# Mutating an antibody Fv against an Erythrobacteraceae host attachment protein

The target was a host attachment protein from Erythrobacteraceae, possibly a single domain of it.

Target sequence: MKIATGTLVMAMDGSKAHLFKNAGDTQKPLLEPISSHQAANPRSSEQGTDRPGRSFSSGSPRRSAMGETDLHDLAETDFVREASQLLDKTQQEHDRGVILLASPTVLGEFRKCCPERLRPSILAEIGKDVVNHAPDKIVSIIDAVDG

Starting Fv: VH: EVQLVQSGAEVKKPGASVKVSCKASGYTSDFYITYWVRQAPGQGLEWIGEIWTLFGRKNFNEKFKSRATLTVDTSTSTAYLELSSLRSEDTAVYYCARNIAHSYWGQGTLVTVSS VL: DIQMTQSPSSLSASVGDRVTITCKASQNINYNLAWFQQKPGKAPKGLIYSAGYLQSGVPSRFSGSGSGTDFTLTISSLQPEDFATYYCQQSDFIPRTFGQGTKVEIK

Structure prediction before any mutation:
Amino acid sequence: MKIATGTLVMAMDGSKAHLFKNAGDTQKPLLEPISSHQAANPRSSEQGTDRPGRSFSSGSPRRSAMGETDLHDLAETDFVREASQLLDKTQQEHDRGVILLASPTVLGEFRKCCPERLRPSILAEIGKDVVNHAPDKIVSIIDAVDG
Amino acid sequence: EVQLVQSGAEVKKPGASVKVSCKASGYTSDFYITYWVRQAPGQGLEWIGEIWTLFGRKNFNEKFKSRATLTVDTSTSTAYLELSSLRSEDTAVYYCARNIAHSYWGQGTLVTVSS
Amino acid sequence: DIQMTQSPSSLSASVGDRVTITCKASQNINYNLAWFQQKPGKAPKGLIYSAGYLQSGVPSRFSGSGSGTDFTLTISSLQPEDFATYYCQQSDFIPRTFGQGTKVEIK
């Protein structure tokens, strides 16, 4: 898949998001960083509200209180929601298409919270976690996708 | 081009607080993280913390977390660092900086803490 | 906290020399390393993002390389305006941490 000039590219997981713009062309893409976002402590970032899964089925051998895994999942969901809102604002300002790269699980969370205005601008969702890859490797992964 | 303009130098006594401002001028719509760094005289750079300018999410160096407050006013494109319970060791130039995409730095604010 | 160690702490060089500065992280930081230049009495200036990306307006004589724990800043032909202190910074972990700096002086 080729990346048009000015296309926004977001690589993310549950705690990091890197936002780029293609400052090059389709033949020689250059992912120029716009911003990088990171959650410091997933447990503390989500503690101000209701916990998901607090109601359990009776008779289930579940923990009686929310564990570290449940708090971690809440923090990741909150981070993905914030990243989607950031992407929406950036897309409004740039008025360009968007390519997303994340694991299928993170893409699933993104779809649940994606602002309605942003949806038509999403050109592709690539189910690969590339958040720790160099920008030129991200370009190679996008280029390898049939499109 | 974006410029970050910080508030002027401050002289404070131990135990006081200081509030340093950092205003963006020019094109500012792409700024999403403001981070704060200090440099004691003759020393290297030390990261204090950061704030997402749009959402108010904060990350701190634990060394400062109990004394540092980070805020933003998106209507004026201004970020603030407030550091309380000042000590002589807090004497430093305080810098704001923004976004990896364009690594913009303020001119620095000298804070002097002395009796 | 991730410790960032720069080498050398200082060096003397002449205009036109090739200069190499290294930065070593105490843990794998992937590509999340930046390089900054600072002149006396001035704020730092960003040079390199994501280990090898030039900031806008930075001359092509600057280059960065590396990943994981070992990173290098190279100035291919030193110019008079390049005499400064250089810092690396990791941004993969909180707190973000800087190297101690490398001062590049005129020979």

The site spanned target strands (Lys16, His18, Phe20 and Leu31 to Gln38), a helix face from Asp78 to Glu93, the loop at Ala39 to Asn41, and the stretch from Val131 to Pro135. Numbering is sequential along each chain and follows no antibody scheme. All structures and outcomes were computed by a predictive model, with nothing measured in a laboratory.

## Round 1: asparagine in place of VL Tyr53

The tyrosine, in CDR-L2, rested against target Pro135. Asparagine was predicted to impair binding relative to the starting design and was dropped. No reliable pose emerged, but a small polar side chain may cover proline less well than a ring does.

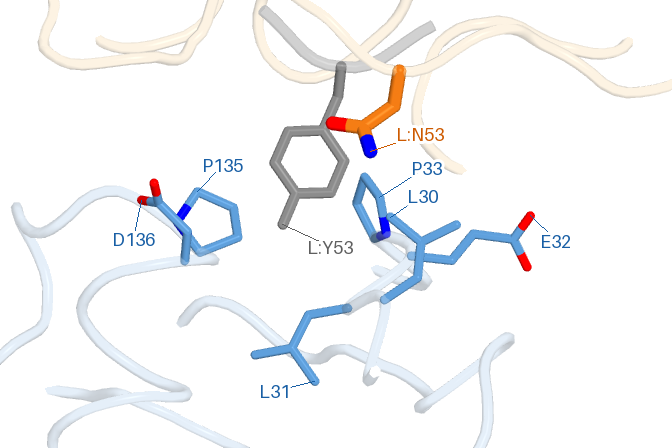
Asparagine (orange) in place of VL Tyr53 (gray), with target residues including Pro33 and Pro135 in blue. Each close-up shows one of several predicted models, with close polar atoms joined by dashes; the discussion ignores those that don't recur across predictions.

## Round 2: glutamine in place of VH Arg57

This CDR-H2 arginine formed a salt bridge with target Glu82. With glutamine, the design was far less likely to bind, by the model, and the starting design stayed. The variant could not be placed with confidence, plausibly because a neutral amide cannot replace the charge pair.

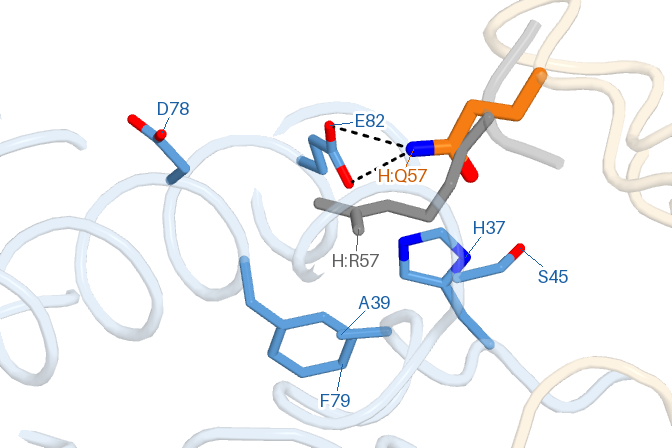
Glutamine in place of VH Arg57, with target His37, Asp78 and Glu82.

## Round 3: leucine in place of VL Tyr31

In CDR-L1, the tyrosine lay against target Ala134. Leucine badly underperformed in silico and was discarded. Its pose was uncertain, so a need for a broad aromatic surface here was only an inference.

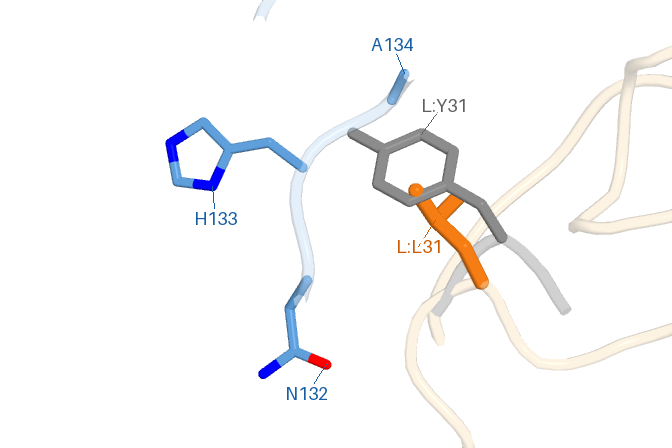
Leucine in place of VL Tyr31, with target Asn132, His133 and Ala134.

## Round 4: glutamate in place of VL Asn30

The neighbouring asparagine touched target Asn132. Glutamate was predicted to diminish binding sharply, leaving the starting design ahead. An added charge may have been unwelcome, but there was no dependable pose to show why.

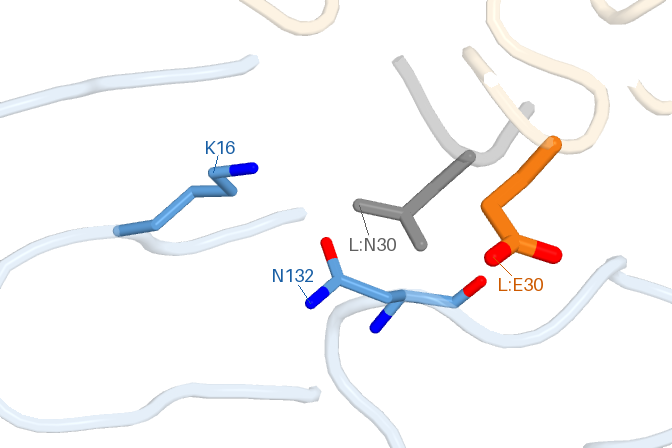
Glutamate in place of VL Asn30, with target Lys16 and Asn132.

## Round 5: phenylalanine in place of VH Trp52

The CDR-H2 tryptophan leaned on target His37. With phenylalanine, the modelled interface improved greatly, making this the best design so far.

The smaller ring kept the His37 contact. VH Phe55 now reached that histidine too, and VL Tyr31 gained a hydrogen bond to the backbone of target His133. Trimming bulk may have let both chains settle more closely.

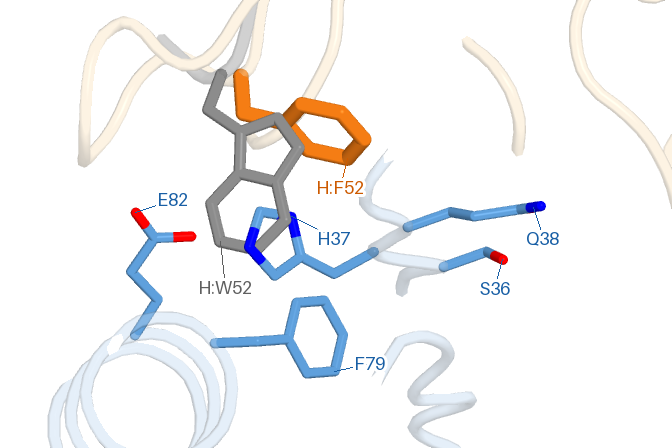
Phenylalanine in place of VH Trp52, with target His37, Phe79 and Glu82.

## Round 6: tryptophan in place of VL Tyr31

The tyrosine now lay along target Asn132 to Pro135 and hydrogen-bonded to the backbone of Val131 and His133. Tryptophan was predicted to boost binding and was carried forward.

It covered target His133 to Pro135, bonded to the backbone of Asn132 and His133, and extended to His18 and Phe20. Bridging loop and strand with a larger ring probably outweighed the loss of some VH contacts around the target helix.

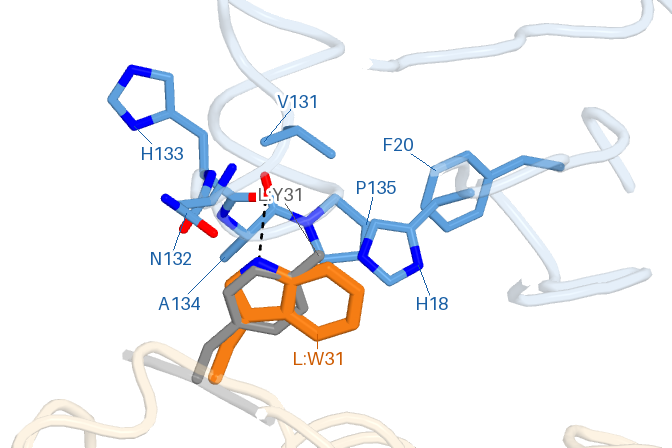
Tryptophan in place of VL Tyr31, with target His18, Phe20 and Val131 to Pro135.

## Round 7: valine in place of VH Asn59

This CDR-H2 asparagine hydrogen-bonded to the backbone of target Gln38. Valine made the modelled interface deteriorate severely, so asparagine stayed. No trustworthy pose resulted, perhaps because valine's side chain cannot make that bond.

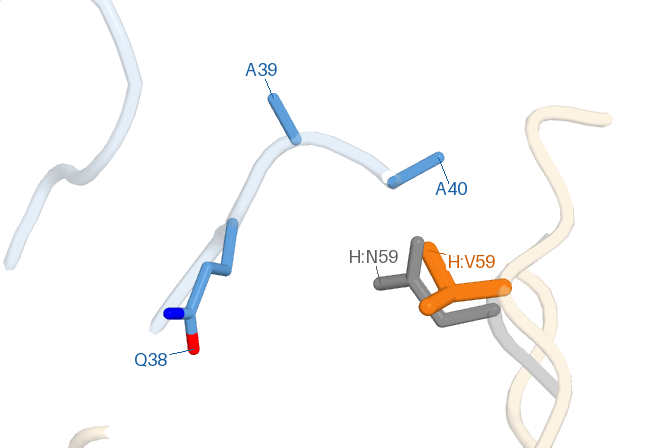
Valine in place of VH Asn59, with target Gln38, Ala39 and Ala40.

## Round 8: leucine in place of VH Arg57; methionine, aspartate and tryptophan in place of VL Tyr49, Tyr53 and Asp92

VH Arg57 paired with target Glu82, while VL Asp92 paired with Lys16. Between them, the two tyrosines covered target Leu30, Pro33 and Pro135.

The combination was predicted to impair binding greatly and was rejected. The model found no convincing pose. Removing both salt bridges was a likely cause, although no single mutation could be blamed.

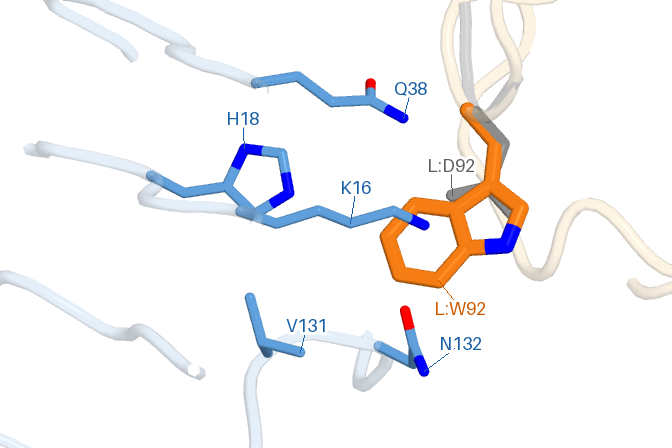
Tryptophan in place of VL Asp92, overlaid on the earlier design's pose, with target Lys16 and Gln38.

## Round 9: lysine in place of VH Ala101; phenylalanine and tryptophan in place of VL Tyr53 and Phe93

VH Ala101, in CDR-H3, touched target Glu32 and Pro33. VL Tyr53 met target Leu30 and Pro135, and VL Phe93 only grazed Gln38. The variant outperformed the best design so far in silico, and all three mutations were kept.

VH Lys101 hydrogen-bonded to target Ser36, VL Phe53 lay against Glu32 and Pro33, and VL Trp93 found no lasting partner. A better hold on that strand may have helped, but the credit belonged to the set.

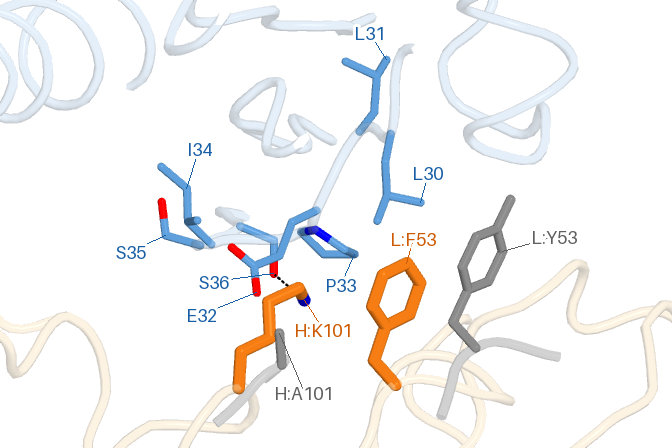
Phenylalanine in place of VL Tyr53 and lysine in place of VH Ala101, with target Leu30 to Ser36.

## Round 10: leucine, valine and glutamate in place of VH Phe31, Phe55 and Ile100; tyrosine in place of VL Asn30

VH Phe31 and Ile100 had no stable target contacts. VH Phe55 touched target His37, Glu82, Gln85 and Leu86, and VL Asn30 hydrogen-bonded to Asn132. The variant was more likely to bind, by the model, and became the best design so far.

VH Leu31 reached target Lys89 and Thr90, VH Val55 retained Glu82 and Gln85, and VH Glu100 met Ser35. VL Tyr30 rested on target Asn132, while VH Asp30 gained a salt bridge to Lys89. Closer engagement of that part of the helix may explain the joint gain.

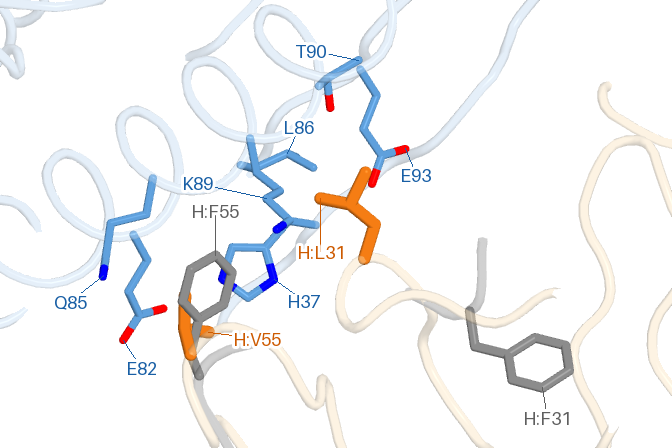
Valine in place of VH Phe55 and leucine in place of VH Phe31, with target Glu82, Gln85, Lys89 and Thr90.

## Round 11: glutamate and asparagine in place of VH Leu31 and Glu100; threonine and methionine in place of VL Tyr30 and Ile94

VH Leu31 contacted target Lys89 and Thr90, and VH Glu100 touched Ser35. VL Tyr30 met target Asn132, and VL Ile94 covered Gln38 and Ala40. Together the mutations were predicted to diminish binding, and none was kept.

Both VL replacements held their partners, but VH Glu31 disengaged and VH Asn100 only brushed target Ile34. The salt bridge from VH Asp30 disappeared, as did the bond from VL Trp31 to the target Asn132 backbone. These losses probably outweighed a restored bond from VH Asn59 to the target Ala40 backbone.

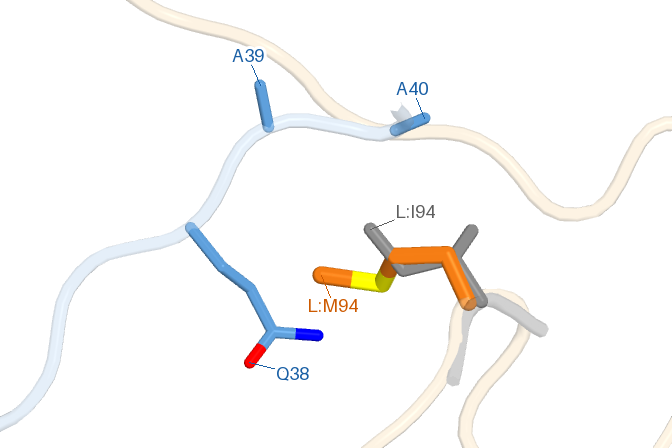
Methionine in place of VL Ile94, with target Gln38, Ala39 and Ala40.

## Round 12: methionine and phenylalanine in place of VH Leu31 and Asn59; alanine in place of VL Asn32

VH Leu31 sat on the target helix, VH Asn59 bonded to the Gln38 backbone, and VL Asn32 skimmed Lys16 and His18. The modelled interface deteriorated sharply, and the set was dropped.

Neither VH Met31 nor VL Ala32 held a contact. VH Phe59 touched target Ala39 without the hydrogen bond, and VL Ile94 slipped off Gln38 and Ala40. As in round 7, losing the asparagine's bond was a plausible cause, though it was not isolated here.

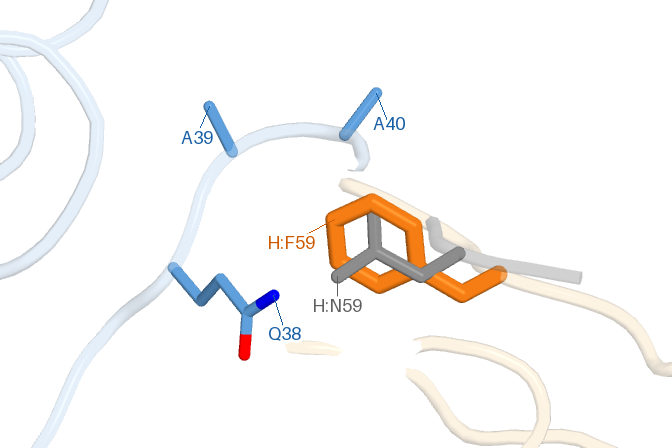
Phenylalanine in place of VH Asn59, with target Gln38, Ala39 and Ala40.

## Round 13: threonine and lysine in place of VH Ile33 and Arg57; asparagine and serine in place of VL Tyr30 and Trp31

VH Ile33 scarcely reached target Ser36, whereas VH Arg57 paired with Glu82. VL Tyr30 touched target Asn132, and VL Trp31 bridged that loop to His18 and Phe20. This variant was far less likely to bind, by the model, and was set aside.

The Fv adopted a different pose, with VH Lys57 on target Pro120, Ile122 and Leu123, and VL Asn30 bonded to Gln92. VH Thr33 and VL Ser31 had no consistent partners. Changing an anchor in each chain may have undone the original fit.

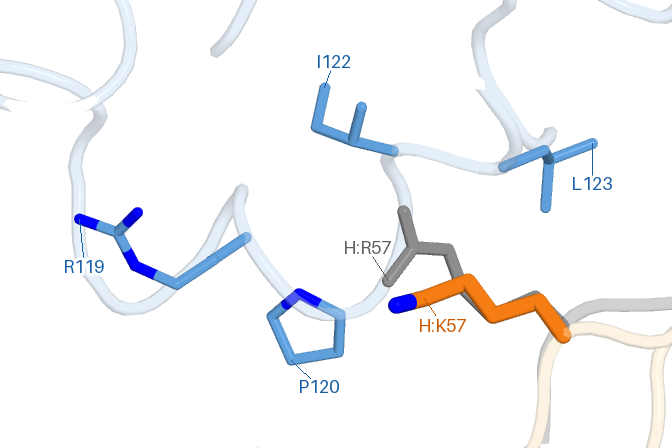
Lysine in place of VH Arg57, with the old binder overlaid on the new pose beside target Pro120, Ile122 and Leu123.

## Round 14: glutamine in place of VH Arg57

Besides pairing with target Glu82, the arginine now lay against His37 and Ala39. Glutamine was predicted to impair binding severely, so arginine remained.

Glutamine kept only the His37 contact, and the bridge between VH Asp30 and target Lys89 also vanished. Together with round 2, this suggested that gains elsewhere had not made the Glu82 pairing dispensable.

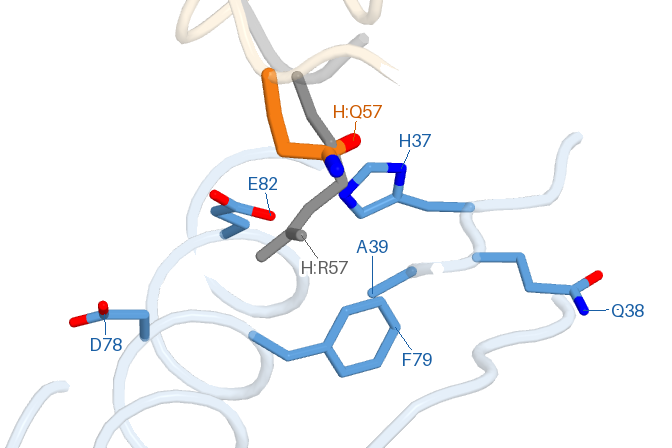
Glutamine in place of VH Arg57, with target His37, Ala39 and Glu82.

## Round 15: lysine in place of VH Leu31; threonine, valine and threonine in place of VL Asn32, Tyr49 and Arg96

VH Leu31 touched target Lys89 and Thr90, and VL Asn32 grazed Lys16 and His18. Framework VL Tyr49 covered target Pro33 and bonded to its backbone, while VL Arg96 hydrogen-bonded to Gln38. The variant underperformed in silico and was not adopted.

VH Lys31 gained a salt bridge to target Glu93. However, VL Thr32 and Val49 only brushed His18 and Pro33 respectively, and VL Thr96 lost contact. The backbone bond to target Gln38 shifted from VL Asp92 to Ser91. The VL losses may have cost more than the new charge pair supplied.

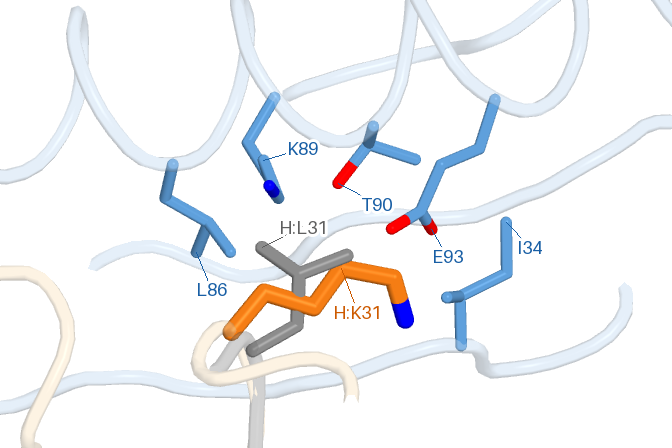
Lysine in place of VH Leu31, with target Lys89, Thr90 and Glu93.

## The best design overall

The round 10 design finished best and was predicted to improve binding greatly over the start. It carried the new residues Leu31, Phe52, Val55, Glu100 and Lys101 in VH, and Tyr30, Trp31, Phe53 and Trp93 in VL. In its modelled complex, VH Lys101 formed a salt bridge with target Glu32, and VL Trp93 touched Asn41.

Final Fv: VH: EVQLVQSGAEVKKPGASVKVSCKASGYTSDLYITYWVRQAPGQGLEWIGEIFTLVGRKNFNEKFKSRATLTVDTSTSTAYLELSSLRSEDTAVYYCARNEKHSYWGQGTLVTVSS VL: DIQMTQSPSSLSASVGDRVTITCKASQNIYWNLAWFQQKPGKAPKGLIYSAGFLQSGVPSRFSGSGSGTDFTLTISSLQPEDFATYYCQQSDWIPRTFGQGTKVEIK

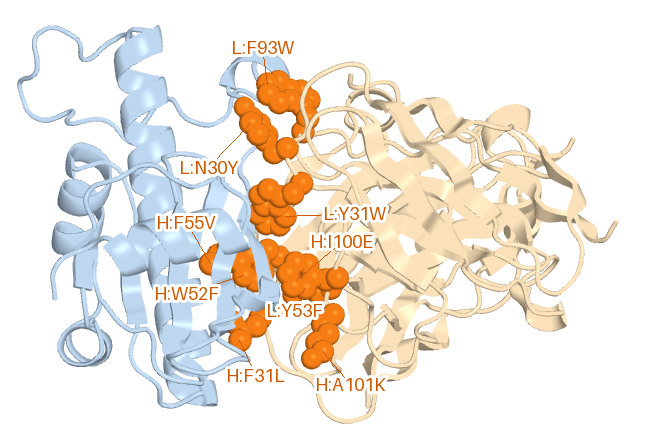
The whole final complex, with the target pale blue, the binder pale orange and side chains that differ from the start as orange spheres.

## What this target wants from a binder

The predictions most clearly favored arginine at VH 57 opposite target Glu82, and a hydrogen-bonding asparagine at VH 59 beside the Gln38 backbone. Preferred ring size depended on location: phenylalanine at VH 52 against target His37, but tryptophan at VL 31 to span His18, Phe20 and the His133 loop. An aromatic ring also suited VL 53, near target Pro135.

With less certainty, because these positions changed only in groups, the predictions favored leucine at VH 31 on the target helix, tyrosine at VL 49 on Pro33, aspartate at VL 92 facing Lys16, and arginine at VL 96 bonding to Gln38.

They disfavored a neutral residue at VH 57, a hydrophobic one at VH 59, glutamate at VL 30, and removal of the rings at VL 31 or VL 53.